Interviewer: What is the target, and where is the binder meant to sit?

Designer: It is YoeB, a bacterial endoribonuclease. The site is mostly helical, with hydrophobic and polar side chains intermingled, and the binder is a nanobody. Every structure and outcome we discuss is computed, not measured.

Interviewer: The target sequence is: MPKKQKLKNLELSSTALKDLAYWQRTDPKKVERINALIEAILENPEVGIGKPERLKYNWEGLWSRRIDHTHRILYMVQGDTLFIAQMRFHY

The starting nanobody, our first running best, is: ELQLVESGGGLVQAGGSLTVSCAASGFLFALYIMGWSRQAPGKERELVAYIDTGGSTYYEDTVKGRFTISRDNAKNTLYLQMNSLKPEDTAMYYCARYRSPDGPPDYWGQGTQVTVSG

A model of the two together, with the target as the first chain:
């Protein structure tokens, strides 16, 4: 098996950018939480902080981690790129 | 080990151009609003420009049209292209990171000196 490497590229969807702007305006400490979650995902997409969870049904192929009680970060990996689909809601 | 390291400062004649750069490490650059501030001798540090995570920019009135802020998220680098430089632009230029467009920076670089001679 090839040796696992930390993911090297990060892409945010247009929805994720809007969600990030929301956090920057309303609760900037969440930006630091989001930074920590994404760093953990880049290190290992399936294991780490935020209770990683593989999504089902219409969200097949996506994963989530908890920002807080209400909000999730949704993501998927394509090659060496981490794609962030959104950073708000899930409830 | 969060670091912001500026470079590219120097001496330039009035009317000339110069680009300063800021290399960022220890955090996910793409998630943060980034900006440049400057401090001339005997003056308070003042905001020059910032660029948000979506690429939207703000410029202080005295540099608007002459300076261009940009970011390269793949290289974790912030740039300031300075054209039509004036002696009044002489200052230490600092890279800064922001969590919010309305709040103060939470981290500063050490600065790079830009000196514009007549």
């Amino acid at each position: 098996m090839p040796k696992k490497q930390k993911l090297k590229n990060l892409e945010l969807s247009s929805t994720a950018l809007k969600d990030l702007a929301y956090w920057q305006r309303t609760d900037p400490k969440k930006v630091e939480r989001i930074n920590a979650l994404i760093e953990a995902i880049l290190e290992n997409p399936e294991v780490g902080i935020g209770k990683p969870e593989r999504l089902k049904y219409n969200w097949e192929g996506l994963w989530s981690r908890r920002i807080d009680h209400t909000h999730r970060i949704l993501y998927m990996v394509q090659g060496d790129t981490l794609f962030i689909a959104q950073m708000r809601f899930h409830y | 080990e969060l670091q912001l390291v500026e470079s590219g400062g120097g001496l330039v004649q009035a009317g000339g151009s110069l680009t300063v750069s800021c290399a960022a490490s220890g955090f996910l650059f793409a998630l943060y609003i980034m900006g440049w501030s400057r401090q001339a001798p005997g003056k308070e540090r003042e905001l020059v420009a910032y660029i948000d995570t979506g690429g939207s920019t703000y410029y202080e009135d005295t540099v608007k049209g002459r300076f261009t802020i940009s970011r390269d998220n793949a290289k974790n680098t912030l740039y300031l292209q300075m054209n039509s430089l004036k002696p009044e632009d002489t200052a230490m230029y600092y890279c800064a990171r922001y969590r919010s467009p309305d709040g103060p920076p939470d981290y500063w670089g050490q600065g790079t000196q830009v000196t514009v001679s007549g």

Numbering is sequential along each chain, with no antibody scheme. Take I33H in CDR1, where isoleucine rests against target Gln24. Is this mutant predicted to bind less well than the running best?

Designer: Yes, far less well. No reliable pose emerges, so I can only infer that a polar ring fits poorly here.

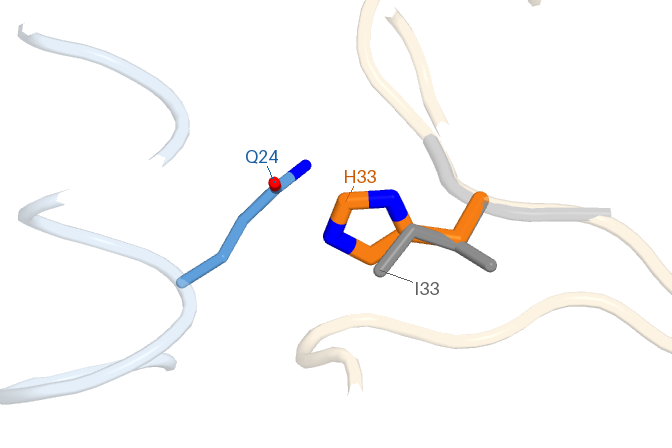
I33H overlaid on the earlier pose near target Gln24, with the old side chain gray, the new one orange and target residues blue. Here and below, any dashes link polar atoms that lie close in one sampled model; some don't hold up in repeat predictions, and the text doesn't count them.

Interviewer: Pro105 in CDR3 has no consistent target contact. Is P105A tolerated without loss of predicted affinity?

Designer: No, much is lost, and the pose is uncertain. Contacts don't explain it; proline's rigidity may shape the loop.

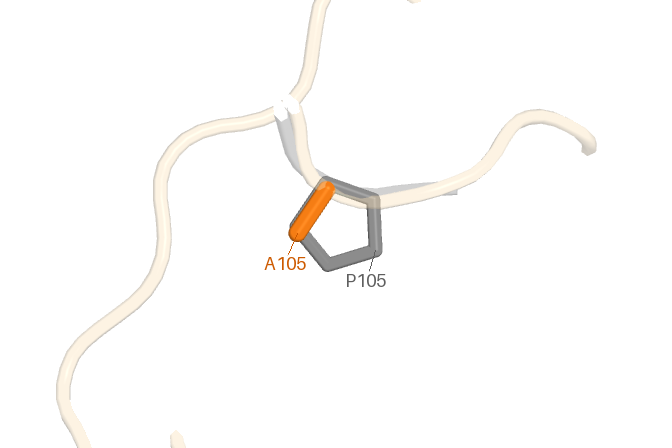
P105A overlaid on the earlier pose, with no target residue close enough to draw.

Interviewer: Binder Arg99 lies against target Pro28 and forms a salt bridge with Glu32. Is R99F predicted to be better, worse or the same?

Designer: Far worse, with no dependable pose. A rigid aromatic ring may be too bulky there.

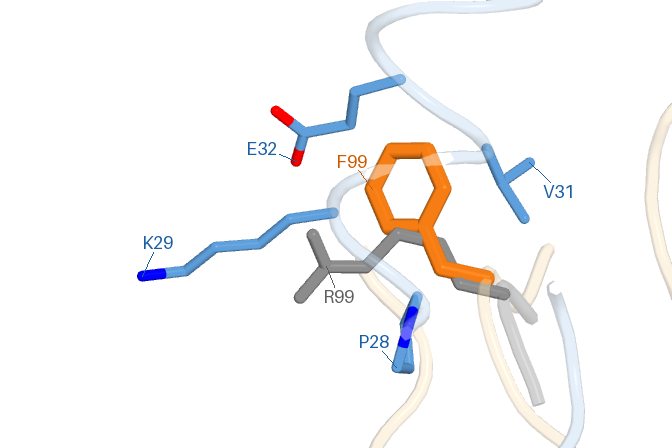
R99F with target Pro28, Lys29, Val31 and Glu32.

Interviewer: Binder Arg97 only grazes target Glu32. Is R97W expected to bind less well?

Designer: Yes, less well. Tryptophan finds no lasting contact and the pose shifts. Binder Leu28 loses target Asn35 and Ile38, while binder Leu31 gains target Leu10, Leu12 and Leu20. Arginine may help position the loops.

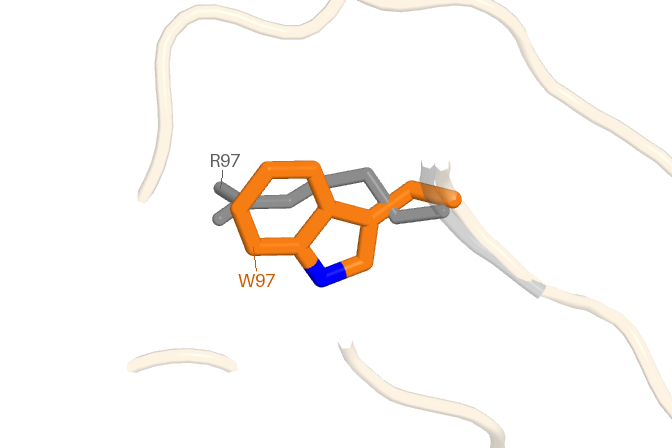
R97W with the old binder overlaid on the new pose and no target residue close enough to draw.

Interviewer: Binder Phe27 brushes target Asn35 and Glu39. Is F27S tolerated?

Designer: Yes, with predicted affinity about unchanged, so the running best stays. Serine skims target Lys8 and Leu10 in a shifted pose. Binder Leu28 and Leu31 change contacts as in R97W, suggesting that this exchange need not be costly.

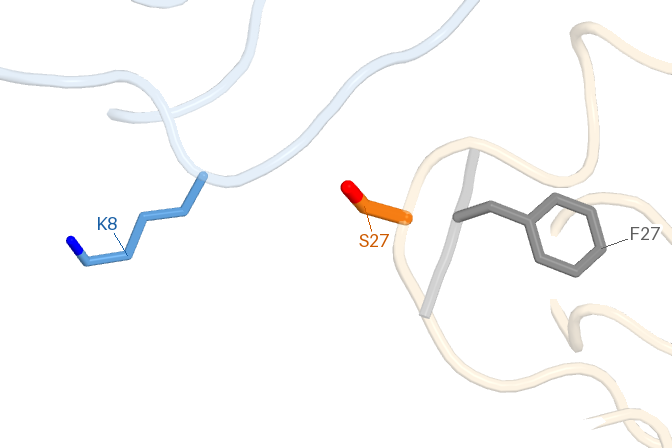
F27S near target Lys8, with the old binder overlaid on the new pose.

Interviewer: Back to binder Ile33, against target Gln24. Is I33L better, worse or the same for predicted binding?

Designer: Worse. Leucine hardly reaches Gln24, and the pose moves, taking binder Leu28 from target Asn35 and Ile38 to Leu10. Shape seems to matter as well as hydrophobicity.

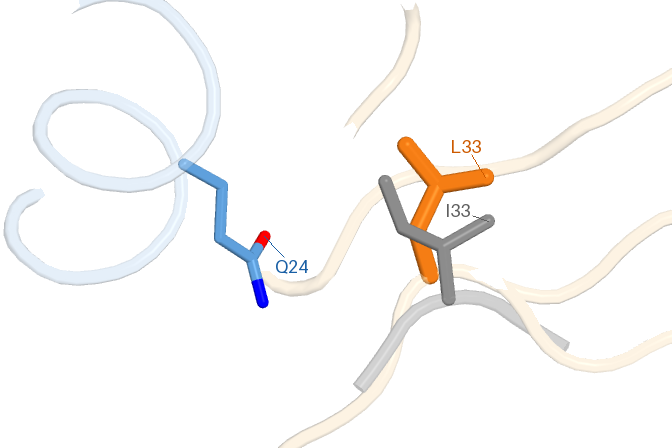
I33L beside target Gln24.

Interviewer: Binder Ala30 lightly touches target Leu20. Is A30K predicted to bind less well?

Designer: No, about as well, and it isn't kept. Lysine lies against target Leu10 and hydrogen-bonds to its backbone, but restraining a flexible side chain may cancel that benefit.

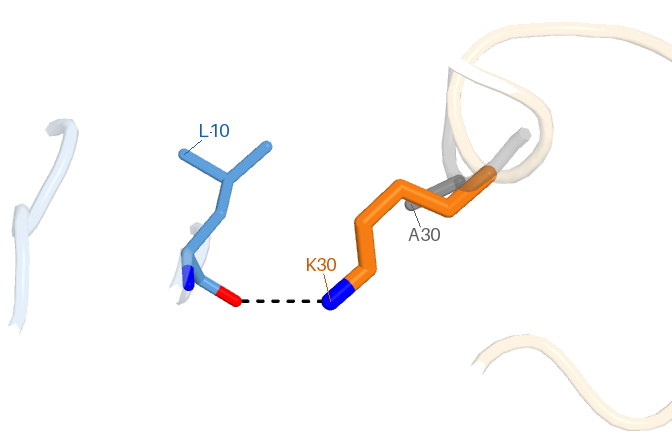
A30K beside target Leu10.

Interviewer: R99L replaces the arginine that contacts target Pro28 and pairs with Glu32. Is it tolerated without loss of affinity?

Designer: Yes, and predicted affinity even improves greatly, making this the running best. Leucine sits against Glu32 without a salt bridge, and binder Tyr32 gains a hydrogen bond to target Asn35. A smaller aliphatic side chain probably lets the surfaces settle together.

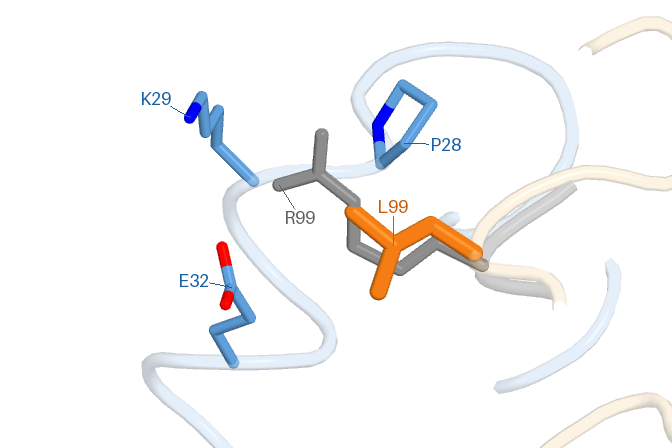
R99L with target Pro28, Lys29 and Glu32.

Interviewer: With R99L carried forward, consider binder Gly26, which just reaches target Glu39. Is G26Y predicted to be better, worse or the same?

Designer: Worse. Tyrosine makes the same faint contact, which explains little. The loop may need glycine's backbone freedom.

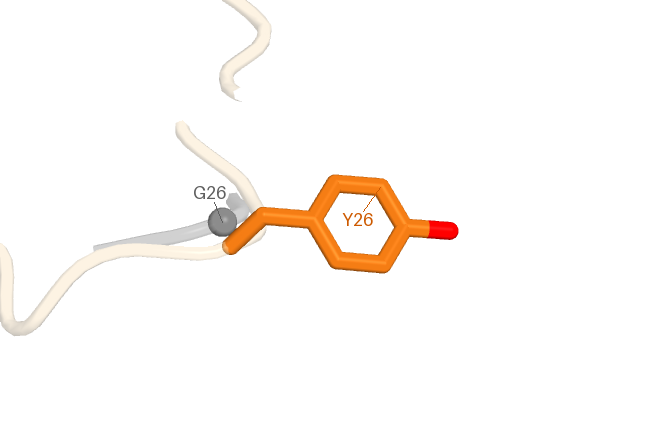
G26Y, with no target residue close enough to draw.

Interviewer: R97E reverses the charge of the arginine that grazed target Glu32 at the start. Is it expected to bind less well?

Designer: Yes, far less well, with no trustworthy pose. Repulsion from Glu32 is plausible, though tryptophan's loss suggests arginine also has a structural role.

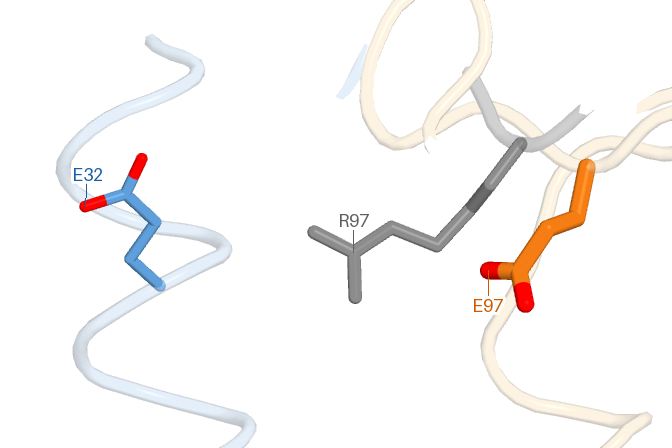
R97E near target Glu32.

Interviewer: Binder Leu28 lies against target Asn35, Ile38 and Glu39, with a backbone hydrogen bond to Asn35. Is L28I tolerated?

Designer: Yes, and predicted affinity improves, so it joins R99L in the running best. The contacts are unchanged and don't explain the gain. Branching nearer the backbone may steady the loop.

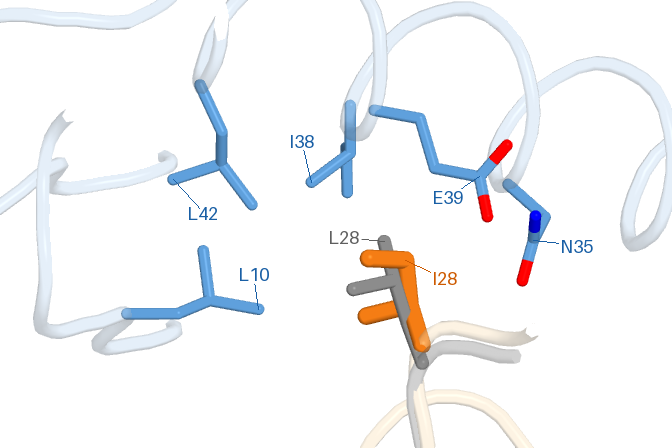
L28I among target Leu10, Asn35, Ile38, Glu39 and Leu42.

Interviewer: Binder Leu99 rests on target Glu32. Is L99D better, worse or the same in the predictions?

Designer: Far worse. Aspartate contacts target Pro28 instead, and binder Tyr32 loses its hydrogen bond to target Asn35. Glu32 probably repels the added negative charge.

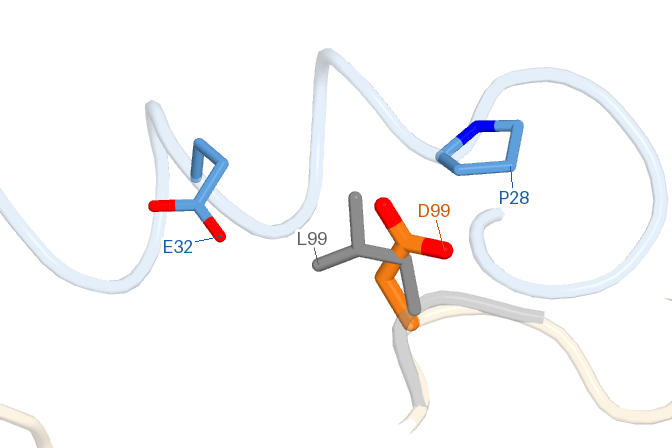
L99D with target Pro28 and Glu32.

Interviewer: Binder Ser100 hydrogen-bonds to the backbone of target Gln24 and touches Pro28. Is S100V predicted to bind less well?

Designer: Yes, far less well. Valine keeps the Pro28 contact but has no hydroxyl for the hydrogen bond, the likely cause.

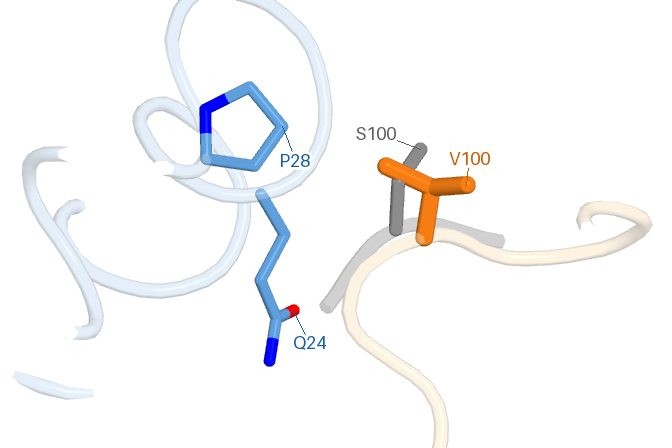
S100V with target Gln24 and Pro28.

Interviewer: I33T changes the isoleucine lying against target Gln24. Is it tolerated without loss of affinity?

Designer: No, predicted affinity falls sharply. Threonine scarcely meets Gln24, and binder Pro101 loses its contact there too. Together with histidine and leucine, this suggests the position needs isoleucine's particular shape and nonpolar bulk.

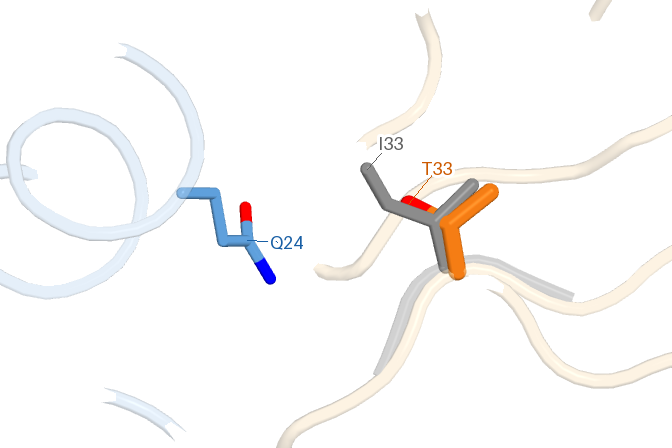
I33T beside target Gln24.

Interviewer: Thr53 in CDR2 sits against target Leu20. Is T53V better, worse or the same for modelled binding?

Designer: Worse, although valine reaches target Leu17 as well as Leu20. The two side chains are similar in size, so the hydroxyl may matter in a way the contacts don't reveal.

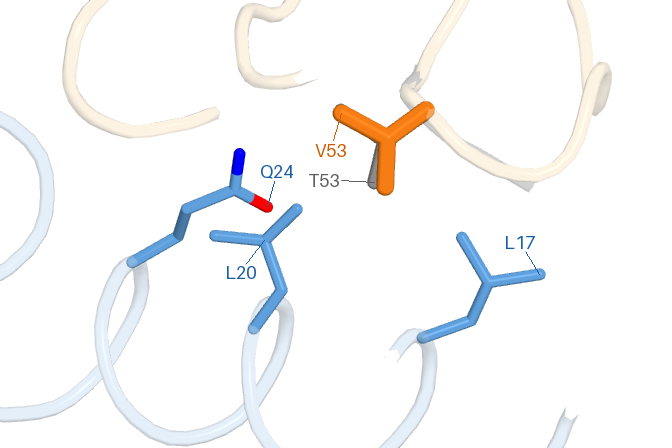
T53V with target Leu17, Leu20 and Gln24.

Interviewer: And T53I, replacing that same threonine against target Leu20? Is it expected to bind less well than the running best?

Designer: Yes, far less well. Isoleucine touches target Leu17, Leu20, Ala21 and Gln24. It also lacks the hydroxyl, and its wider contact may amount to crowding.

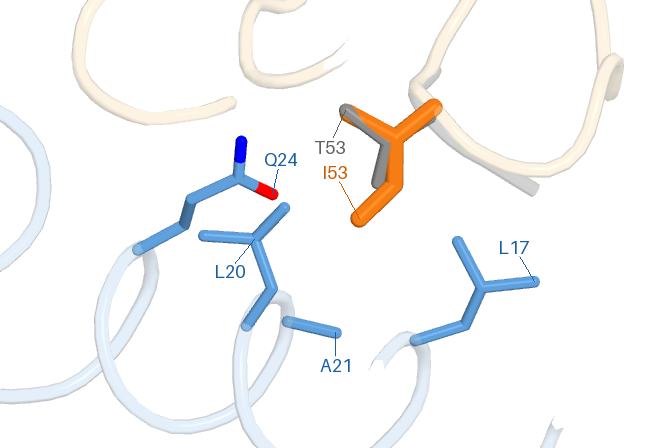
T53I with target Leu17, Leu20, Ala21 and Gln24.

Interviewer: Binder Asp106 sits near target Glu32, and both are negative. Is D106L tolerated?

Designer: No, predicted affinity drops steeply, and no convincing pose remains. The contacts don't account for that. Aspartate may support CDR3's conformation enough to outweigh any repulsion.

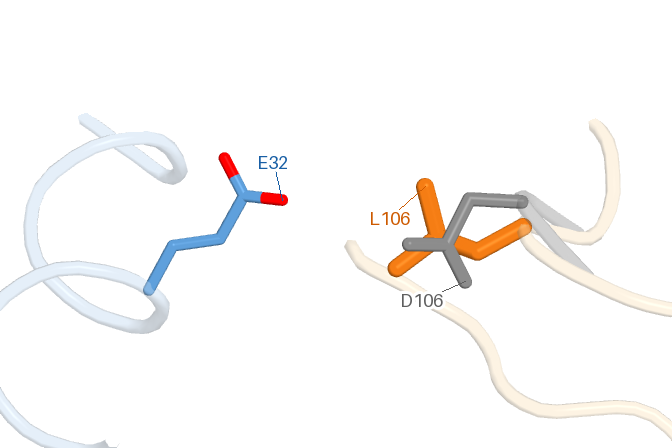
D106L overlaid on the earlier pose near target Glu32.

Interviewer: Binder Tyr32 lies against target Val31 and Asn35, hydrogen-bonding to the latter. Is Y32V predicted to be better, worse or the same?

Designer: Far worse. Valine only skims target Gln24 and Asn35. Binder Ile28 loses target Ile38, though binder Leu31 gains target Leu12. Valine probably cannot replace tyrosine's reach and hydrogen bonding.

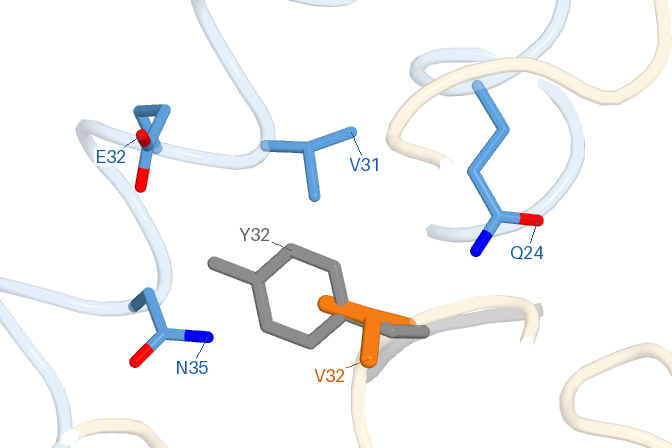
Y32V with target Gln24, Val31, Glu32 and Asn35.

Interviewer: Which design comes out best overall?

Designer: The one carrying R99L and L28I. It is predicted to bind far better than the start, with a confidently modelled interface. Its sequence is: ELQLVESGGGLVQAGGSLTVSCAASGFIFALYIMGWSRQAPGKERELVAYIDTGGSTYYEDTVKGRFTISRDNAKNTLYLQMNSLKPEDTAMYYCARYLSPDGPPDYWGQGTQVTVSG

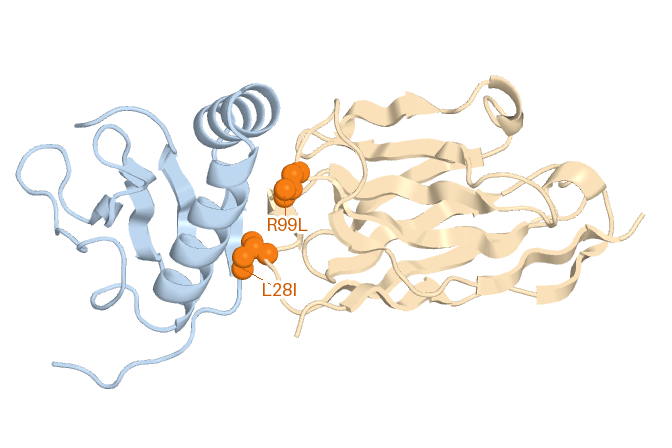
The final complex, with the target pale blue, the binder pale orange and the side chains changed by L28I and R99L as orange spheres.

Interviewer: So what does this target want from a binder?

Designer: The predictions favor closely fitting hydrophobic side chains alongside well-placed hydrogen bonds. In CDR1, that means Ile28 against target Asn35, Ile38 and Glu39, and Tyr32 covering target Val31 while bonding to Asn35. Binder Leu31, never mutated here, lies among target Leu20, Ile34 and Ile38. Binder Ile33 and Pro101 both rest on target Gln24.

In CDR3, they favor a medium aliphatic side chain at 99, even beside the charged target Glu32, and serine at 100 to bond with the target backbone. In CDR2, threonine is preferred at 53.

Interviewer: And what should be avoided?

Designer: The predictions argue against an aromatic or acidic residue at binder position 99, purely hydrophobic replacements at 53 or 100, a short side chain at 32, and reshaping Ile33. They also favor keeping binder Gly26, Arg97, Pro105 and Asp106, despite their sparse contacts, whereas positions 27 and 30 each tolerate the mutation tried. At this site, extra contacts alone are a poor guide to predicted affinity.